Researcher: The target is a resolvase/invertase-type recombinase catalytic domain-containing protein from Nocardia.

Target sequence: MTFLALGYLRTDVSRQQREWDEARIRSLARRLGYDLADTIACDADDPVQVQRLMETVHELDVEAVIVPTADHFDEHTVPAELIKVTDVITVAPEQTFARWSTGALPRHD

Starting nanobody, numbered sequentially along the chain: DVQLQESGGGLVQAGGSLRLSCAASGSILSFHMVGWWRQAPGKEREFVARINNGEITYLADSVKGRFTISIDSAENTLALQMNRLKPEDTAVYYCFALRGRAYWGQGTQVTVSS

Modelled complex:
């Protein structure tokens, strides 16, 4: 039994604050009882940023992805495709986007 | 470009021991996590043991007290010492390393006969 987590950040968003962002990801992971395996850092030019993150999530059965803020995702929004496969936790503000199992069901039209 | 190669698998009787090794093409200590997963026929791959940040070890409940994971920095290898082996430990054992992405070895077969 281990609550495995990954950190995620974009270097073009963190910029000079990268070490601070990595540190606060580690601190939050520890407070919430996650074992933080790595922080995945992507730059603006990476064409498969979220896809690569999701591949690692699947391979390691990751329970949560921890990010400094939602600004690290396109449109400043946590991607629905990521929440479908893992919890996403922002550090500031501290917020959990639970995998849809928190009562949300896929829509059928 | 990381390459991982497992060795040390084989056939052993229940109660016996095996030591698996994993050689890495780059420095094993440069990875944020290294470890072992295993997959038995017809089952999902399952976690066995890992070392985070070169120091903090984790073991699956099913192997605690029987398996030990370690890094030999002089030989640049990850090792899994498996004692008191049981038939349910039979699986292909995969070496694993994480640094920005996951890297997997090709696997080594461990077969434990009764």

Modeller: All structures and effects on binding here are computed predictions, not measurements.

Researcher: I would be grateful to learn whether the H32I variant is expected to keep, gain or lose binding to the target.

Modeller: It is likely to lose binding. The binder's H32, in CDR1, lies against the target's D38 and hydrogen-bonds to it. Isoleucine has no polar group to offer that carboxylate, which may explain the loss, although the variant's placement is too uncertain to show new contacts. H32 stays.

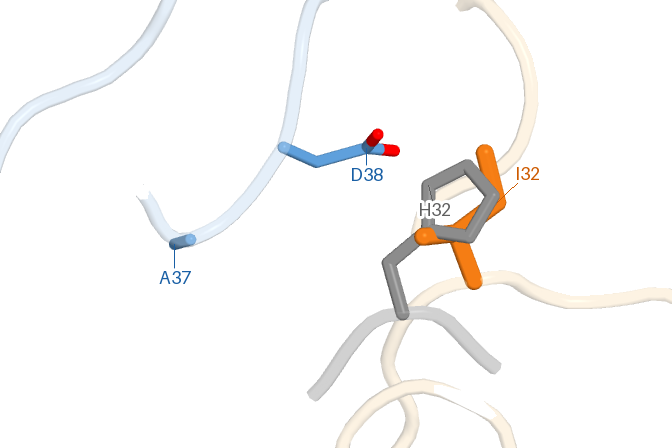
H32I beside the target's A37 and D38, with the old side chain in gray, the new one in orange and target residues in blue. Throughout, dashed lines are the polar contacts of just the one model drawn; a bond that most other predictions lack is treated as absent in the text.

Researcher: Is binding to the target diminished in the G100A variant?

Modeller: Yes, it is predicted to be diminished. The binder's G100, in CDR3, hydrogen-bonds through its backbone to the target's D38. With alanine, no reliable binding arrangement emerges. Glycine allows backbone shapes and close approaches that other residues resist, so even a methyl group may disturb that bond.

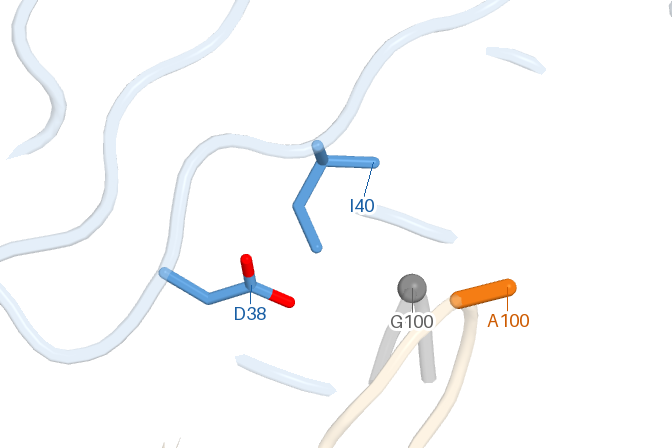
G100A laid onto the earlier design's pose, with the target's D38 and I40.

Researcher: I'm tempted to drop F96R from the panel. Would that mean missing a better binder?

Modeller: No, drop it; predicted binding declines. The binder's F96, at the base of CDR3, rests against L60 on a target helix. The arginine variant cannot be placed with confidence. Trading an aromatic ring for a charge probably spoils a hydrophobic contact.

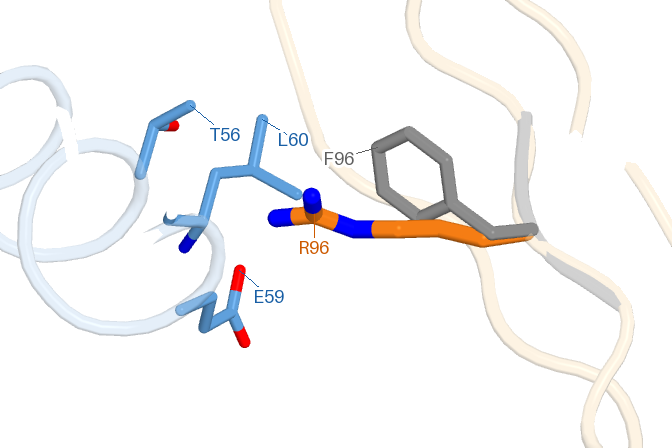
F96R laid onto the earlier design's pose, with the target's T56, E59 and L60.

Researcher: If you can, please tell me: with the R50Q variant, does the binder become less sticky toward the target?

Modeller: Yes, less sticky, by prediction. The binder's R50, in CDR2, forms a salt bridge with D35 in a target loop. Glutamine is shorter and neutral, so it cannot supply that pairing, and the variant finds no dependable position on the target.

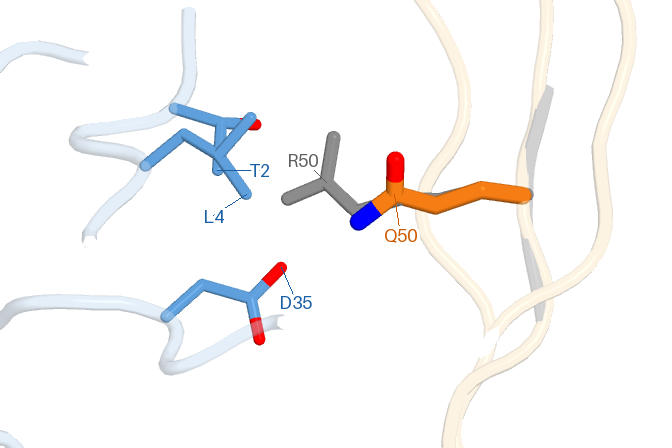
R50Q laid onto the earlier design's pose, with the target's T2, L4 and D35.

Researcher: Tell me whether the R50K variant gains or loses affinity for the target.

Modeller: It loses predicted affinity, and its placement is also uncertain. Lysine keeps the positive charge, so charge alone seems insufficient. The bridge to the target's D35 may need arginine's reach and its flat guanidinium group, which can donate hydrogen bonds in several directions. The parent sequence keeps R50.

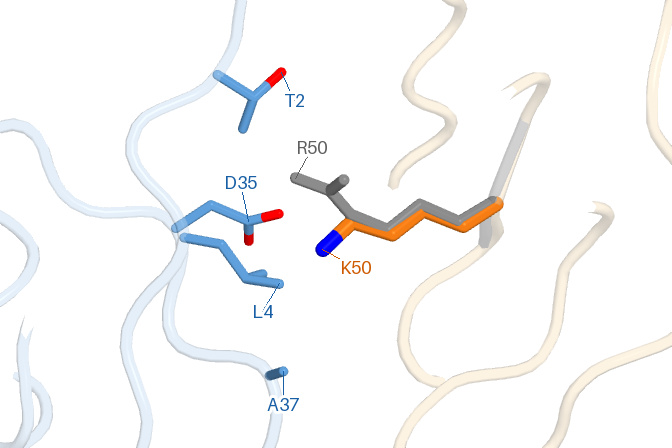
R50K laid onto the earlier design's pose, with the target's T2, L4, D35 and A37.

Researcher: Should I expect the L98K variant to keep, gain or lose binding?

Modeller: It is likely to lose binding. The binder's L98, in CDR3, nestles against the target's A37, D38 and L60. Lysine might seem a partner for that aspartate, but no trustworthy complex results. The other neighbours are nonpolar, and burying a charge among them is probably costly.

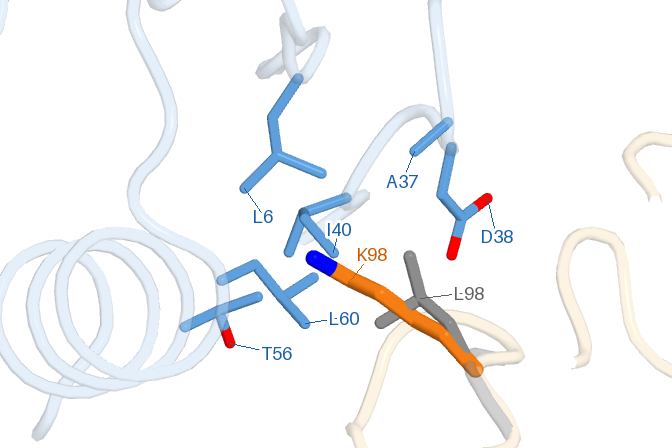
L98K laid onto the earlier design's pose, with target residues including A37, D38 and L60.

Researcher: Is binding diminished in the L98N variant?

Modeller: Yes, diminished in the prediction, again without a clear placement. Asparagine is close to leucine in size and uncharged, but polar. Together with lysine, it suggests that the spot beside the target's A37 and L60 favors a hydrophobic side chain. L98 stays.

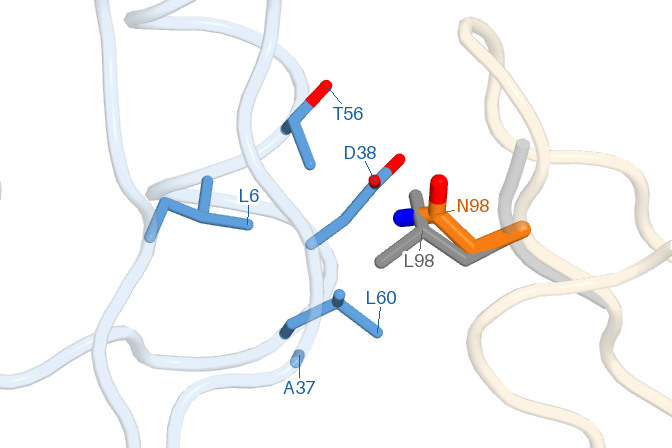
L98N laid onto the earlier design's pose, with target residues including A37, D38 and L60.

Researcher: If I drop N52T from the panel, would I miss a better binder?

Modeller: Yes, keep it; it is predicted to bind far better. The binder's N52, in CDR2, hydrogen-bonds to the target's D35. Threonine preserves that bond and also fits snugly against the aspartate, while the binder's framework W37 gains contact with the target's D61. The benefit may therefore come from better seating of the whole interface. N52T enters the parent sequence.

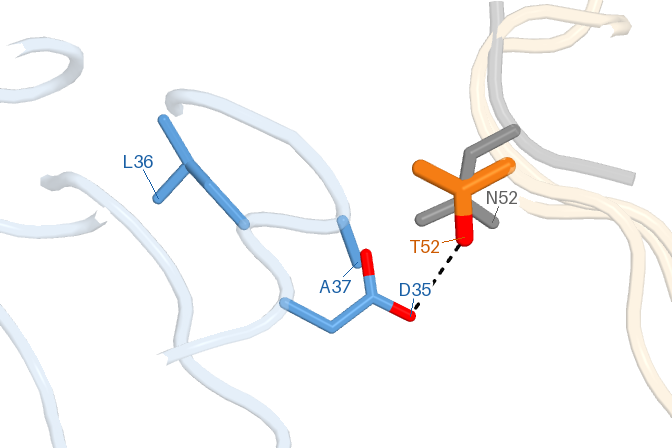
N52T with the target's D35, L36 and A37.

Researcher: With the A102L variant, does the binder become less sticky toward the target?

Modeller: No, it is modelled as stickier. The binder's A102, in CDR3, touches only the target's L60, whereas leucine reaches E59 as well. The binder's L98 loses its contact with L60, but the larger nonpolar side chain plausibly repays that by covering more of the helix. The parent sequence now carries N52T+A102L.

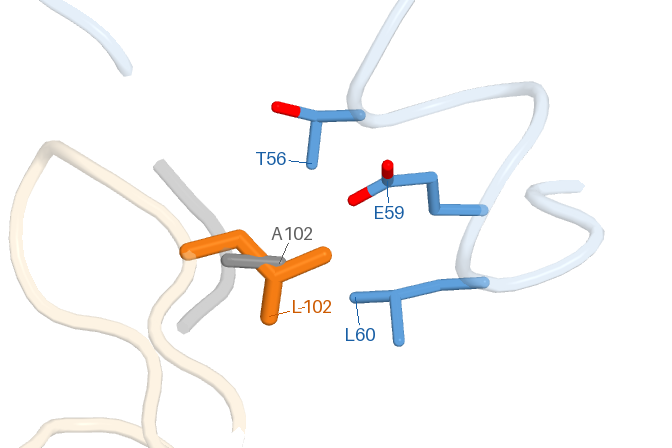
A102L with the target's T56, E59 and L60.

Researcher: Tell me whether the R101G variant gains or loses affinity.

Modeller: It loses predicted affinity. The binder's R101, in CDR3, sits near the target's R52, another positive charge, and glycine makes no lasting contact. Removing that repulsion ought to help, so the contacts don't explain the result. Perhaps a glycine next to the binder's G100 leaves the loop too flexible. R101 stays.

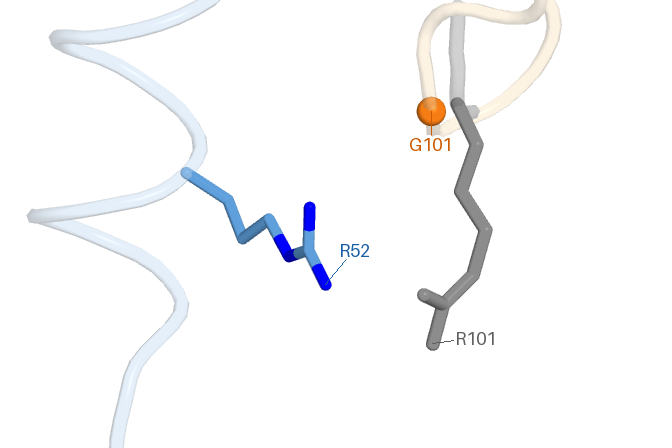
R101G with the target's R52.

Researcher: Is the T52N variant, which restores the original residue, expected to keep, gain or lose binding?

Modeller: It is likely to gain binding. Like threonine, asparagine now both hydrogen-bonds to the target's D35 and lies against it. It adds a bond to the backbone of the target's L36, and the binder's Y58 picks up contact with D35. Threonine is favored with the binder's A102 and asparagine with L102, so the preference here appears to depend on the rest of the binder. The parent sequence takes N52 back and keeps A102L.

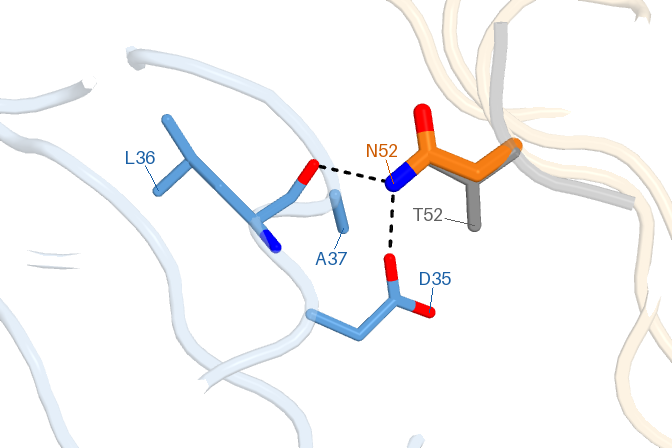
T52N with the target's D35, L36 and A37.

Researcher: Is binding diminished in the R99H variant?

Modeller: No, predicted binding is essentially undiminished. The binder's R99, in CDR3, only grazes the target's D38, and histidine does likewise. With so little contact, there is probably little to gain or lose. The parent sequence keeps R99.

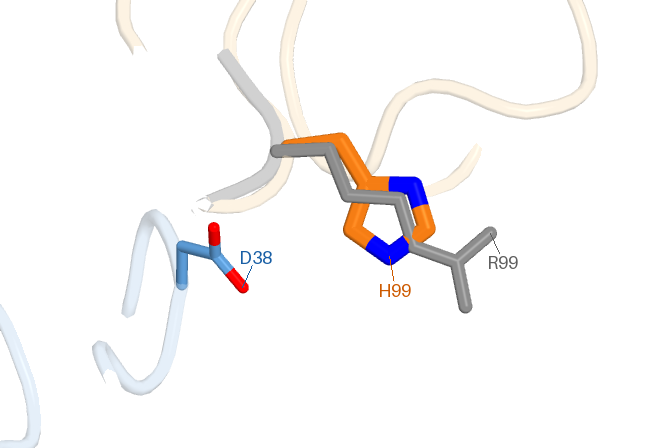
R99H with the target's D38.

Researcher: I'm tempted to leave out G54D. Would that mean missing a better binder?

Modeller: Yes, keep it; it is expected to bind better. Neither glycine nor aspartate at this CDR2 position touches the target consistently, and the binder's N52 even loses its bond to the backbone of the target's L36. The contacts leave the gain unexplained, though an effect on loop shape is possible. The parent sequence becomes G54D+A102L.

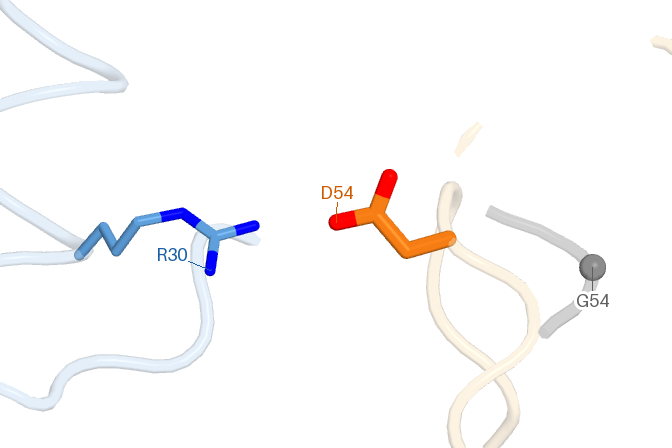
G54D with the target's R30, the old binder laid onto the new pose.

Researcher: With the L102I variant, does the binder become less sticky?

Modeller: Yes, far less sticky, as modelled. In the current parent sequence, L102 spans the target's T56, E59 and L60, but isoleucine misses T56. The binder's W104 also loses contact with the target's L60, its N52 sits less closely against the target's D35, and its R101 moves away from the target's R52. Isoleucine is similarly hydrophobic but branches nearer the backbone, so shape probably matters here. L102 stays.

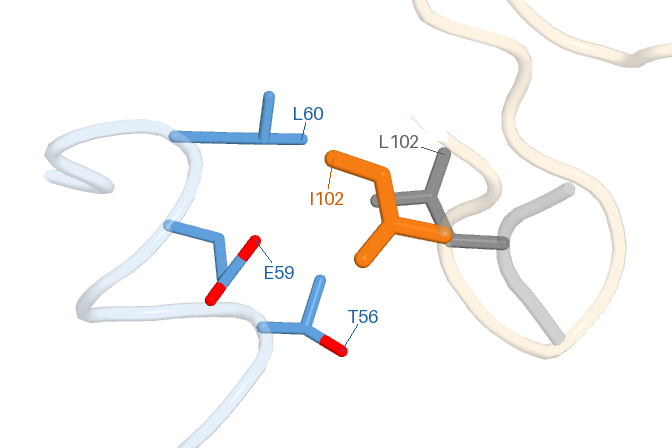
L102I with the target's T56, E59 and L60.

Researcher: Tell me whether the M33Y variant gains or loses affinity.

Modeller: It loses a great deal of predicted affinity. The binder's M33, in CDR1, lies against the target's L4 and A37. Tyrosine keeps those contacts and also touches and hydrogen-bonds to the target's D35, while the binder's R45 gains a salt bridge to the target's E59. However, the binder's N52 loses its hold on D35, and its W37 leaves the target's D61. The rigid ring seems to displace an existing partner, so new bonds need not mean a net gain. M33 stays.

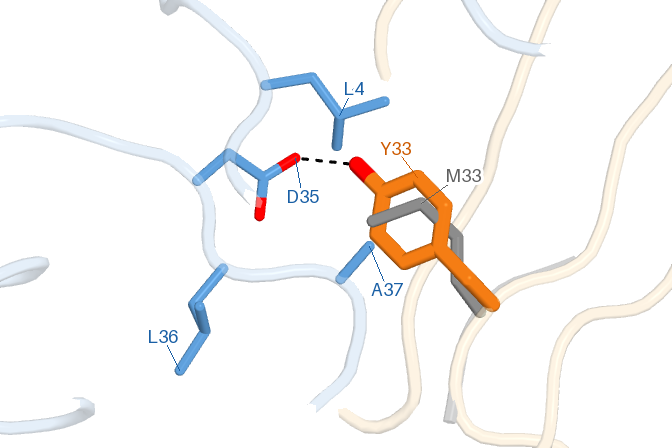
M33Y with the target's L4, D35, L36 and A37.

Researcher: Would you expect the G100Y variant to keep, gain or lose binding?

Modeller: It is likely to lose much of its binding. The backbone bond to the target's D38 disappears, and tyrosine merely brushes the target's R52. The binder's H32, N52 and N53 gain contacts with the target's I40, A37 and D38, respectively. Meanwhile, the binder's R50 loses a bond to the target's T2 backbone, its N52 loosens against the target's D35, and its L98 leaves the target's A37. The added bulk apparently shifts the whole binder.

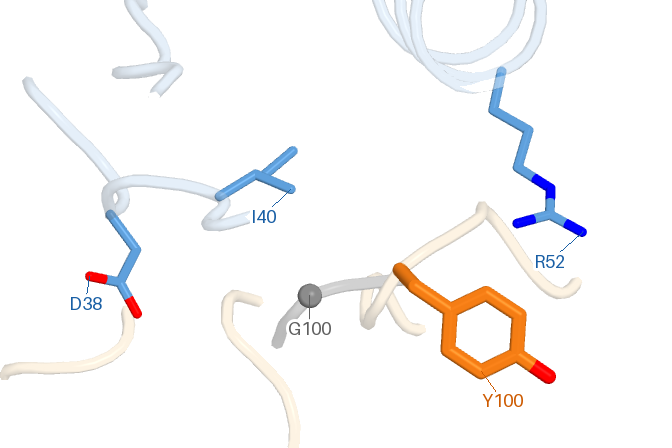
G100Y with the target's D38, I40 and R52.

Researcher: Is binding diminished in the G100N variant?

Modeller: Yes, greatly diminished in the prediction. Asparagine also gives up the backbone bond to the target's D38 and only skims the target's R52. The binder's R50, N52 and L98 suffer the same losses as with tyrosine, and a new hydrogen bond from its N53 to D38 does not compensate. Small, aromatic and polar replacements all fare worse, suggesting that this position needs glycine's flexibility or lack of a side chain.

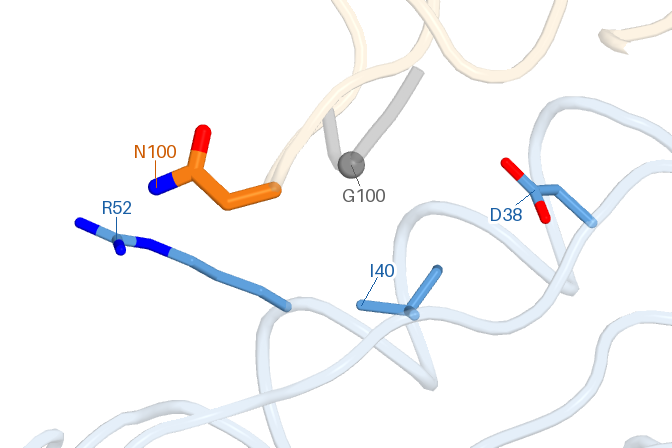
G100N with the target's D38, I40 and R52.

Researcher: Would dropping F96M from the panel mean missing a better binder?

Modeller: No, drop it; computed binding declines. Methionine still touches the target's L60, but the binder's W37 loses contact with the target's D61, its W104 no longer rests against the target's E59, and its R45 loses a bond to that glutamate's backbone. Since arginine also fares worse here, phenylalanine's rigid ring may help position the neighbouring framework residues. F96 stays.

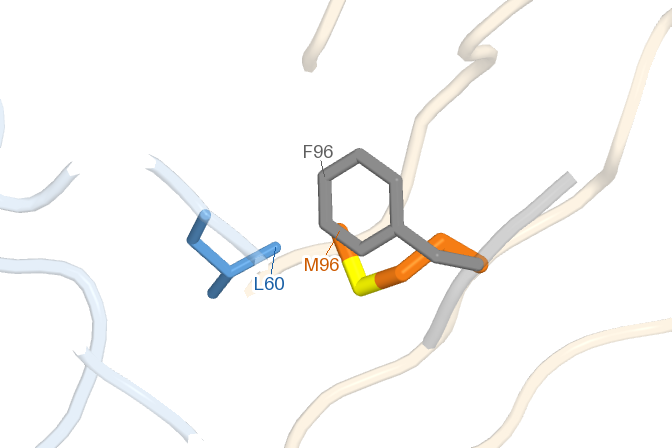
F96M with the target's L60.

Researcher: Which design comes out best overall?

Modeller: The one carrying G54D+A102L, which has a confidently modelled interface and is predicted to bind far better than the starting nanobody.

Its sequence is: DVQLQESGGGLVQAGGSLRLSCAASGSILSFHMVGWWRQAPGKEREFVARINNDEITYLADSVKGRFTISIDSAENTLALQMNRLKPEDTAVYYCFALRGRLYWGQGTQVTVSS

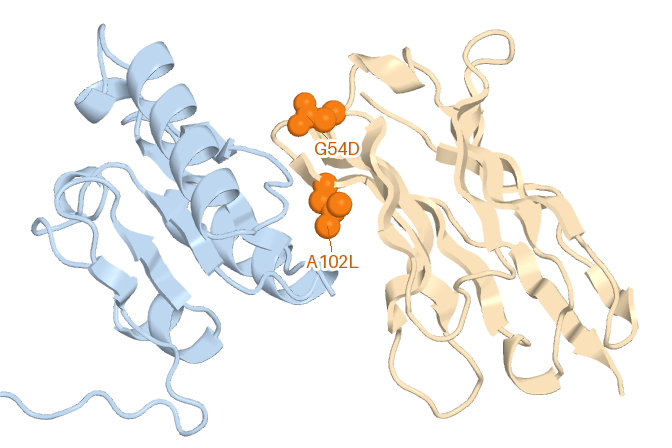
The whole final complex, with the target in pale blue, the binder in pale orange and side chains that differ from the start as orange spheres.

Researcher: What does this target want from a binder?

Modeller: The predictions favor precise polar partners for the target's loop aspartates. Its D35 takes the binder's R50 and a compact hydrogen-bonding residue at binder position 52, asparagine in this design. Its D38 takes the binder's H32 and the backbone of G100.

They also favor well-shaped hydrophobic cover. The binder's M33 and L98 meet the target's A37, while its W37, F96, L102 and W104 gather around the target's L60, with L102 extending along the helix to T56 and E59. Aspartate at binder position 54 and arginine at 101 are preferred for reasons the contacts leave unclear, and position 99 tolerates histidine.

In the binder, the predictions argue against replacing G100, putting polar or charged residues at 98, losing the ring at 96, or crowding position 33 with tyrosine. Even conservative swaps such as R50K and L102I are disfavored, which suggests that matching charge or hydrophobicity is not enough without the matching shape.